# Reshaping a minibinder for an Aliarcobacter nucleotidyltransferase domain

The only phenylalanine in this binding site sits on a loop, among strands and helices that mix hydrophobic and charged side chains. It belongs to our target, a nucleotidyltransferase domain-containing protein from Aliarcobacter butzleri.

Target sequence: MNPTIDTLIKNIQLFQLFTEVYLFGSVVQNKEFPNDIDLLLVYDKYSSEIQSEKDYIYSFLKKILNLHVDLTILSQEELLETKLLVKIGNFERLK

Starting minibinder, 91 residues: NLSEEEIDEIVEEFVKRRAKELSEEEQEEIIRILKEMVSARSIEEIVEKLRELERVAGKSRFGRRLMRNVNLSPDPEVMAEKLIRKLILLQ

Structure prediction before any mutation:
């Protein structure tokens, strides 16, 4: 198992505000030396904590993975509107 | 690497496609702000442009989604590259 995926799954409670979590980008494309971690975080119901939770998730993951982290945060409606999963192509669903 | 013209087109197409709830004047202002963010030479300049963006579009669904998805970086060139990539992704 990819150690990045294993670490994310072990810390899945980090994403408690989000109903769906997807990993994409270089880590999923089997690059030997990924430069960053790309995560898509999908929420069902907006809450005011989403902005502070984004900052916390970013800081926590950067500390434990020691890689640059890029977060994309969409509602379920926005996910459908953008067709983002189609554009991404290769992804790993974590939650 | 993308040219300045290509970057301008990405910004313009993104705003035209995703900010339809906003007036043409508001769309033009957002385009200007995003182009300035891509060209920013310091993190302080980027933060100021985010404040401008909040004033113009912060009440709209478009603006809240855009601001939620800007990820700050200590290096302005990295920040610009990531912003452009995000606009393409969310278009």
């Amino acid at each position: 198992m990819n150690p990045t995926i294993d670490t994310l799954i072990k810390n899945i409670q980090l994403f408690q505000l989000f109903t769906e979590v997807y990993l994409f980008g270089s880590v999923v494309q089997n690059k030997e030396f990924p430069n960053d971690i790309d995560l898509l975080l999908v929420y069902d119901k907006y809450s005011s904590e989403i902005q502070s939770e984004k900052d916390y998730i970013y800081s926590f993951l950067k500390k434990i993975l020691n890689l640059h982290v890029d977060l994309t945060i969409l509602s379920q409606e926005e996910l459908l509107e953008t067709k983002l999963l189609v554009k991404i192509g290769n992804f790993e669903r974590l939650k | 690497n993308l040219s300045e013209e290509e970057i301008d087109e990405i910004v313009e197409e993104f705003v035209k496609r995703r900010a339809k709830e906003l007036s043409e004047e508001e769309q033009e202002e957002i385009i200007r702000i995003l182009k300035e963010m891509v060209s920013a030479r310091s993190i302080e300049e980027i933060v100021e442009k985010l404040r401008e963006l909040e004033r113009v579009a912060g009440k709209s669904r478009f603006g809240r989604r855009l601001m939620r998805n800007v990820n700050l970086s200590p290096d302005p060139e990295v920040m610009a590259e990531k912003l452009i990539r995000k606009l393409i992704l969310l278009q």

All structures and binding outcomes here come from computation, and none has been measured. Each mutant is compared with the template, the best design so far, which is initially the starting minibinder. Swaps always refer to binder residues.

## Lys82Arg/Leu89Ile

In the binder's fifth helix, Lys82 forms a salt bridge with target Asp36. Leu89 rests against target Phe24 and Leu84 and makes a backbone hydrogen bond with target Lys87.

The pair is predicted to diminish binding and is dropped. Arg82 trades the salt bridge for contact with target His68, while Ile89 keeps its hydrophobic neighbors but loses the hydrogen bond. Either loss could be responsible.

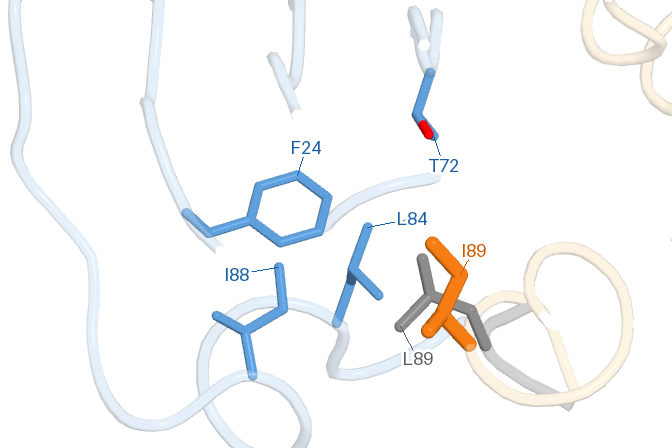
Leu89Ile near target Phe24, Thr72 and Leu84, with the old side chain gray, the new one orange and target residues blue. Dashes in these pictures mark polar contacts in a single prediction; only those that persist from model to model count as bonds in the text.

## Arg61Asn/Val70Trp

Arg61, in the binder's fourth helix, grazes target Glu78. Val70, in the following loop, makes a backbone hydrogen bond with target Lys54.

This mutant scores far below the template. Asn61 has no lasting partner, and Trp70 keeps the backbone bond. Binder Arg18 gains a salt bridge, but Arg68 loses target Tyr43 and Arg85 loses target Asp36. The bulky tryptophan may shift the binder, though neither swap is tested alone.

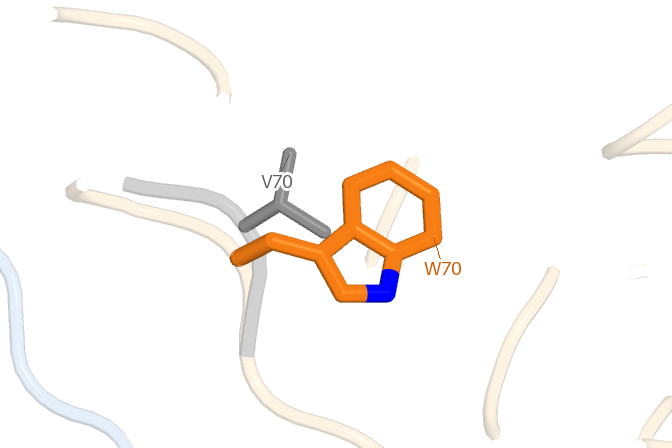
Val70Trp, with no target residue close enough to draw.

## Leu72Met/Leu89Ser

The binder's loop residue Leu72 brushes target Tyr58, and Leu89 covers target Phe24 and Leu84.

Predicted binding falls sharply, and the binder can no longer be placed reliably. Serine is probably too small and polar for that hydrophobic patch, although Met72 may contribute.

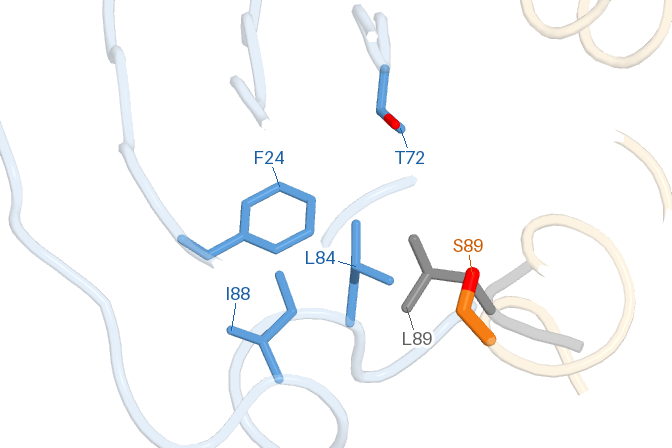
Leu89Ser laid onto the template's pose, near target Phe24, Thr72 and Leu84.

## Arg85Trp/Leu90Pro

Both positions lie in the binder's fifth helix, where Arg85 pairs with target Asp36 and Leu90 leans on target Leu74.

Together the swaps are predicted to diminish binding greatly, leaving no dependable model of the complex. Tryptophan cannot form the salt bridge and proline tends to disrupt helices, so both are suspects.

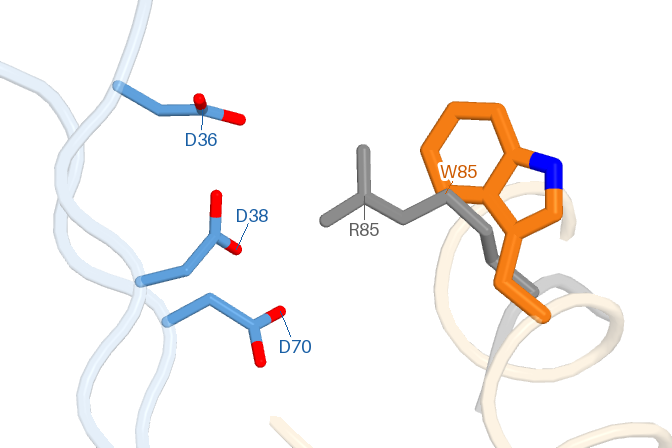
Arg85Trp laid onto the template's pose, near target Asp36, Asp38 and Asp70.

## Val78Ile

Val78, also in the binder's fifth helix, has no persistent contact with the target.

The mutant scores level with the template and is not kept. Ile78 makes no lasting contact either, so its extra carbon probably goes unused.

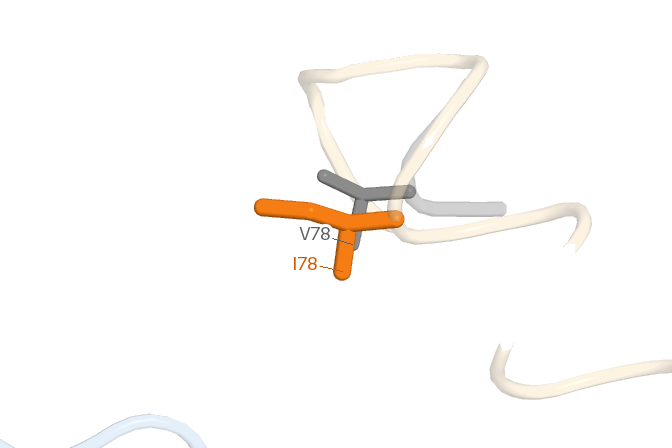
Val78Ile, with no target residue within drawing range.

## Leu90Ala

Binder Leu90 lies against Leu74, on a target strand.

This single swap scores far below the template, and the binder's placement becomes uncertain. Alanine suits a helix well, so the likely problem is the loss of hydrophobic bulk.

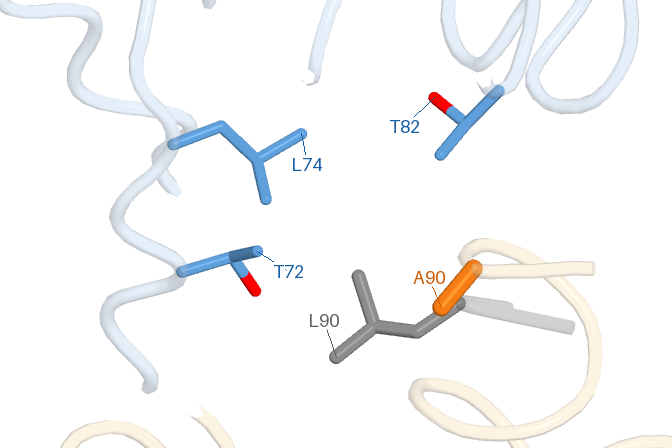
Leu90Ala near target Thr72, Leu74 and Thr82.

## Lys82Asn/Leu90Gln

Here the swaps replace Lys82, the partner of target Asp36, and Leu90, the neighbor of target Leu74.

A large drop in binding is predicted, with no trustworthy arrangement of the complex. Asparagine removes a positive charge, while glutamine puts a polar amide beside a hydrophobic surface. The alanine result suggests that losing Leu90 could be enough.

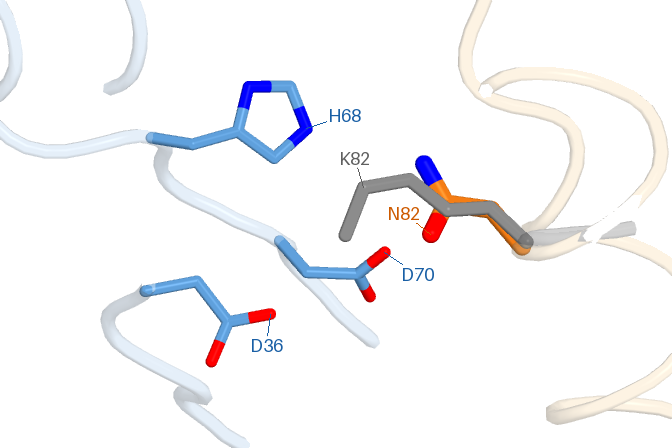
Lys82Asn laid onto the template's pose, near target Asp36, His68 and Asp70.

## Arg65Met/Asn69Ser

In the binder's fourth helix, Arg65 lies across target Leu74 and Glu78 and forms a salt bridge with target Glu81. Asn69 touches target Thr72 and hydrogen-bonds to the backbone of target Ile73.

Predicted binding is essentially unchanged, and the template stays. Met65 keeps the packing without the salt bridge, and Ser69 reproduces the asparagine's contacts. Both swaps might be harmless, or their effects might cancel.

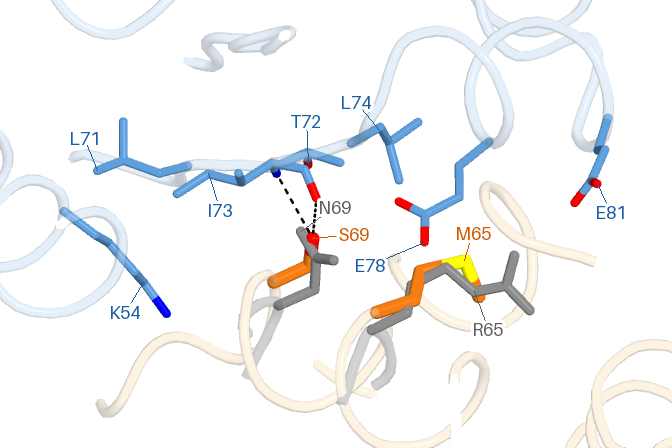
Arg65Met/Asn69Ser near target Thr72, Ile73, Leu74, Glu78 and Glu81.

## Asn69Ser

Binder Asn69, which meets target Thr72 and the Ile73 backbone, now changes alone.

The result scores far below the template. Ser69 retains those contacts, but binder Arg68 loses its bond to the target's Ile73 backbone, and binder Leu89 slips off target Phe24. Asparagine may help seat the wider interface. Since the previous mutant also carried Ser69, its Met65 apparently compensated.

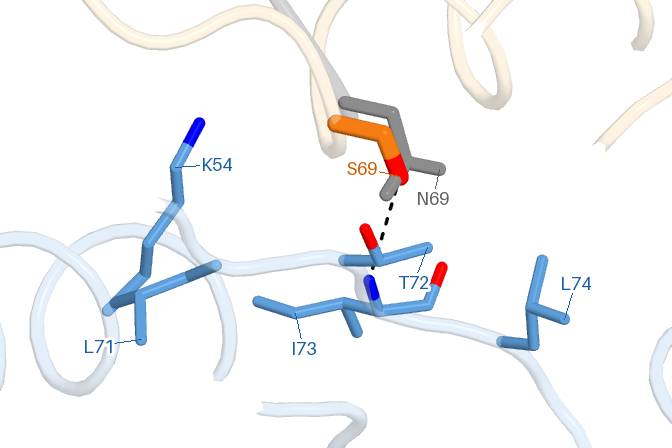
Asn69Ser near target Leu71, Thr72 and Ile73.

## Met79Phe/Leu90Ile

Met79, in the binder's fifth helix, has no regular target partner, whereas Leu90 contacts target Leu74.

This combination is predicted to boost binding and becomes the template. Phe79 still makes no lasting target contact, and Ile90 only skims target Thr72, Thr82, Leu84 and Lys87. Binder Arg65 comes off target Leu74, while binder Arg18 leaves the like-charged target Lys87 and pairs with target Glu81. That better charge arrangement may help, but neither swap can be credited alone.

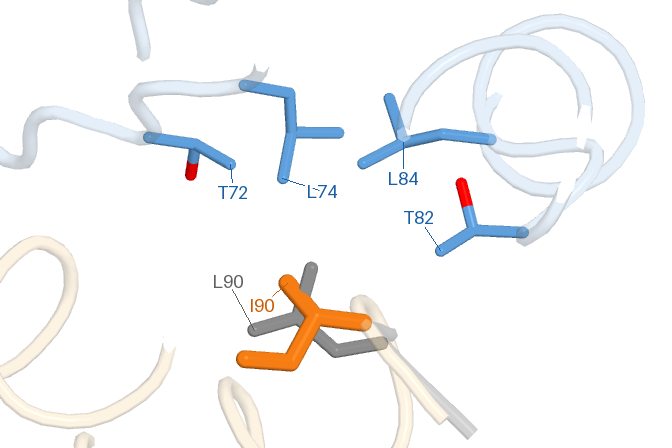
Leu90Ile near target Thr72, Leu74, Thr82 and Leu84.

## Arg65Phe

In the new template, binder Arg65 lies against target Glu78 and forms salt bridges with it and with target Glu81.

Phenylalanine scores above the template and is carried forward. It gives up the salt bridges but covers target Leu74 as well as Glu78. Exposed charge pairs often contribute little because water competes for them, so burying the leucine is plausibly worth more. This also fits the apparent benefit of Met65.

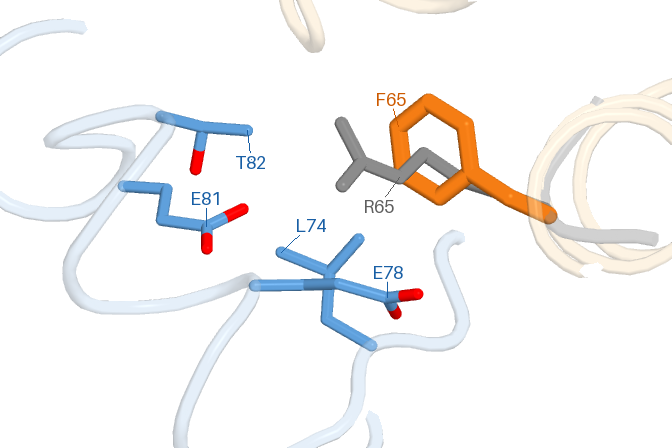
Arg65Phe near target Leu74, Glu78 and Glu81.

## Ile88Gln

Ile88, late in the binder's fifth helix, makes only glancing contact with target Lys87.

The swap is predicted to diminish binding severely, and no reliable complex emerges. So light a contact does not explain this. Perhaps the isoleucine supports the binder's own fold.

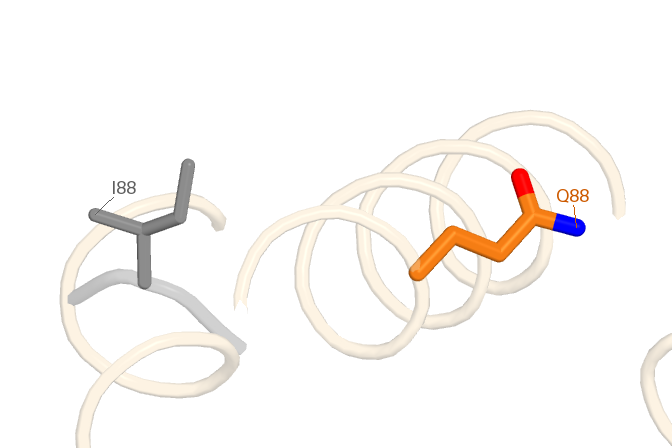
Ile88Gln laid onto the template's pose, with no target residue near enough to show.

## Asn71Ile

From its binder loop, Asn71 hydrogen-bonds to the backbone of target Leu71.

The mutant scores on a par with the template, which is retained. Ile71 loses that bond and settles against target Tyr58, while binder Arg61 replaces Arg18 as the salt-bridge partner of target Glu81. New packing may offset the lost hydrogen bond.

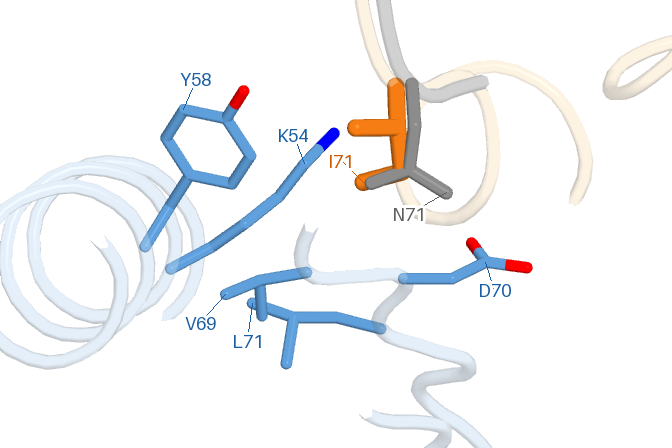
Asn71Ile near target Tyr58, Asp70 and Leu71.

## Phe65Ser

The binder's Phe65 ring covers target Leu74 and Glu78.

With serine, the design scores below the template. Ser65 hydrogen-bonds to target Glu78 but leaves Leu74 uncovered. Binder Arg18 moves from target Glu81 to Glu78, and binder Arg68 shifts its packing from target Tyr43 to Tyr46. A small polar group seems a poor substitute for hydrophobic cover here.

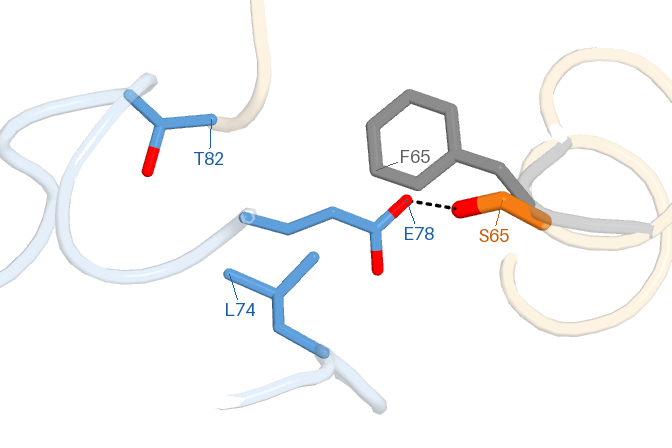
Phe65Ser near target Leu74, Glu78 and Thr82.

## Ser60Thr/Ile90Leu

Ser60 sits in a binder loop without a lasting target contact. Ile90 lightly touches target Thr72, Thr82, Leu84 and Lys87.

No real change in binding is predicted, so the template stands. Thr60 finds no partner, and Leu90 regains target Leu74. Binder Arg18 loses its salt bridge with target Glu81 and again approaches target Lys87. Closer packing may balance the less favorable charges.

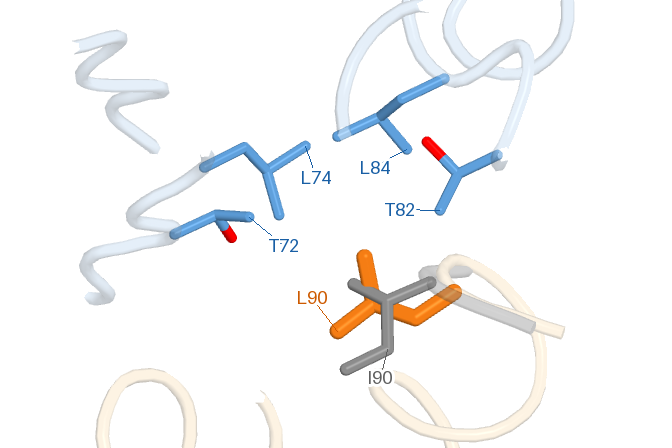
Ile90Leu near target Thr72, Leu74, Thr82 and Leu84.

## Ile88Tyr

Binder Ile88, which just reaches target Lys87, now becomes aromatic.

This mutant roughly matches the template's score and is not adopted. Tyr88 makes a backbone hydrogen bond with target Lys87, and binder Arg85 pairs with target Asp38. However, binder Leu89 leaves target Phe24, and binder Arg68 loses its hydrogen bond to target Tyr43. Tyrosine may supply nonpolar bulk that glutamine lacks.

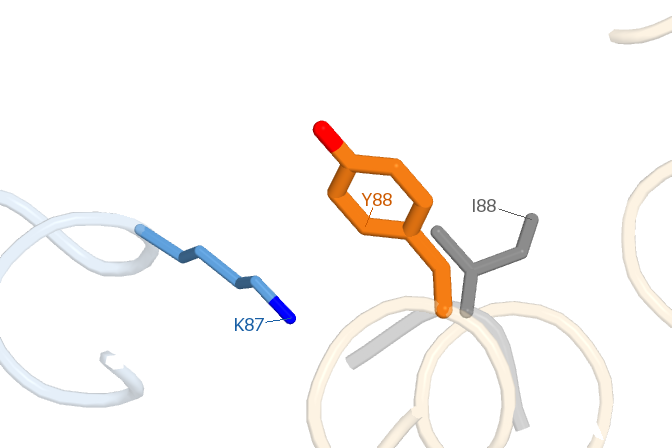
Ile88Tyr beside target Lys87.

## Ile90Leu/Gln91Leu

Ile90 skims the target around Thr82 and Leu84, and the binder's terminal Gln91 makes a backbone hydrogen bond with target Lys87.

Predicted binding holds steady, and neither swap is kept. Leu90 rests on target Leu84, while binder Arg61 takes over from Arg18 at target Glu81. Leu91 preserves the backbone bond, which presumably needs no particular side chain. Leucine again looks comparable to isoleucine at position 90, hinting that Phe79 mattered earlier, though it is never tested alone.

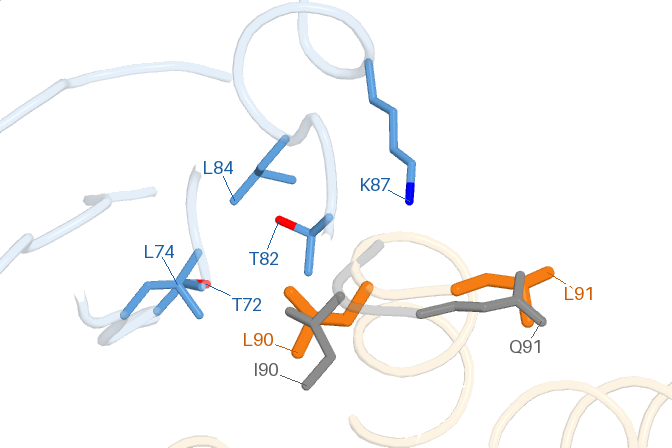
Ile90Leu/Gln91Leu near target Leu74, Leu84 and Lys87.

## The final design

The best design carries Arg65Phe/Met79Phe/Leu90Ile. It scores above the starting minibinder, and its interface is predicted with confidence.

Final sequence: NLSEEEIDEIVEEFVKRRAKELSEEEQEEIIRILKEMVSARSIEEIVEKLRELERVAGKSRFGRFLMRNVNLSPDPEVFAEKLIRKLILIQ

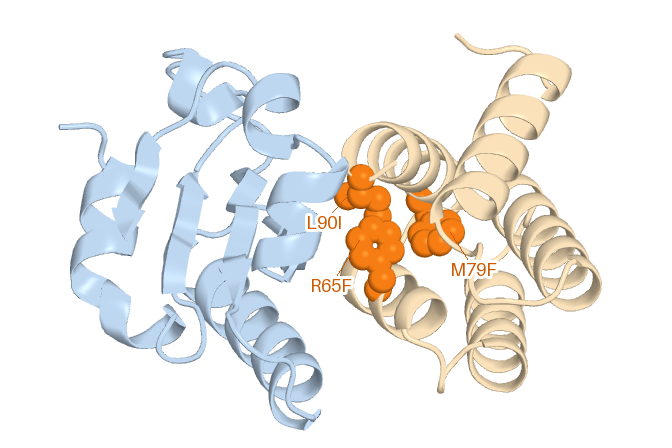
The final complex, with the target pale blue, the binder pale orange and side chains that differ from the start as orange spheres.

## What this target wants from a binder

The predictions favor hydrophobic cover for target Leu74, Phe24 and Leu84. Binder position 65 does best with phenylalanine, even beside the target's glutamates. Leucine remains the choice at 89, although its replacements were only tried alongside other swaps. Position 90 accepts leucine or isoleucine, and 88 accepts isoleucine or tyrosine.

Polar contacts complete the modelled interface. Binder Asn69 and Arg68 hold the target strand at Ile73, and Arg68 also reaches target Tyr43 and Glu78. Binder Lys82, Lys86 and Arg18 meet target Asp36, Asp70 and Glu81, respectively. These positive charges are sensible to keep, though none is tested in isolation.

The predictions argue against serine at binder positions 65 and 69, glutamine at 88 and alanine at 90. With less certainty, because they come from paired swaps, they also disfavor tryptophan at 70 or 85, serine at 89, and proline or glutamine at 90.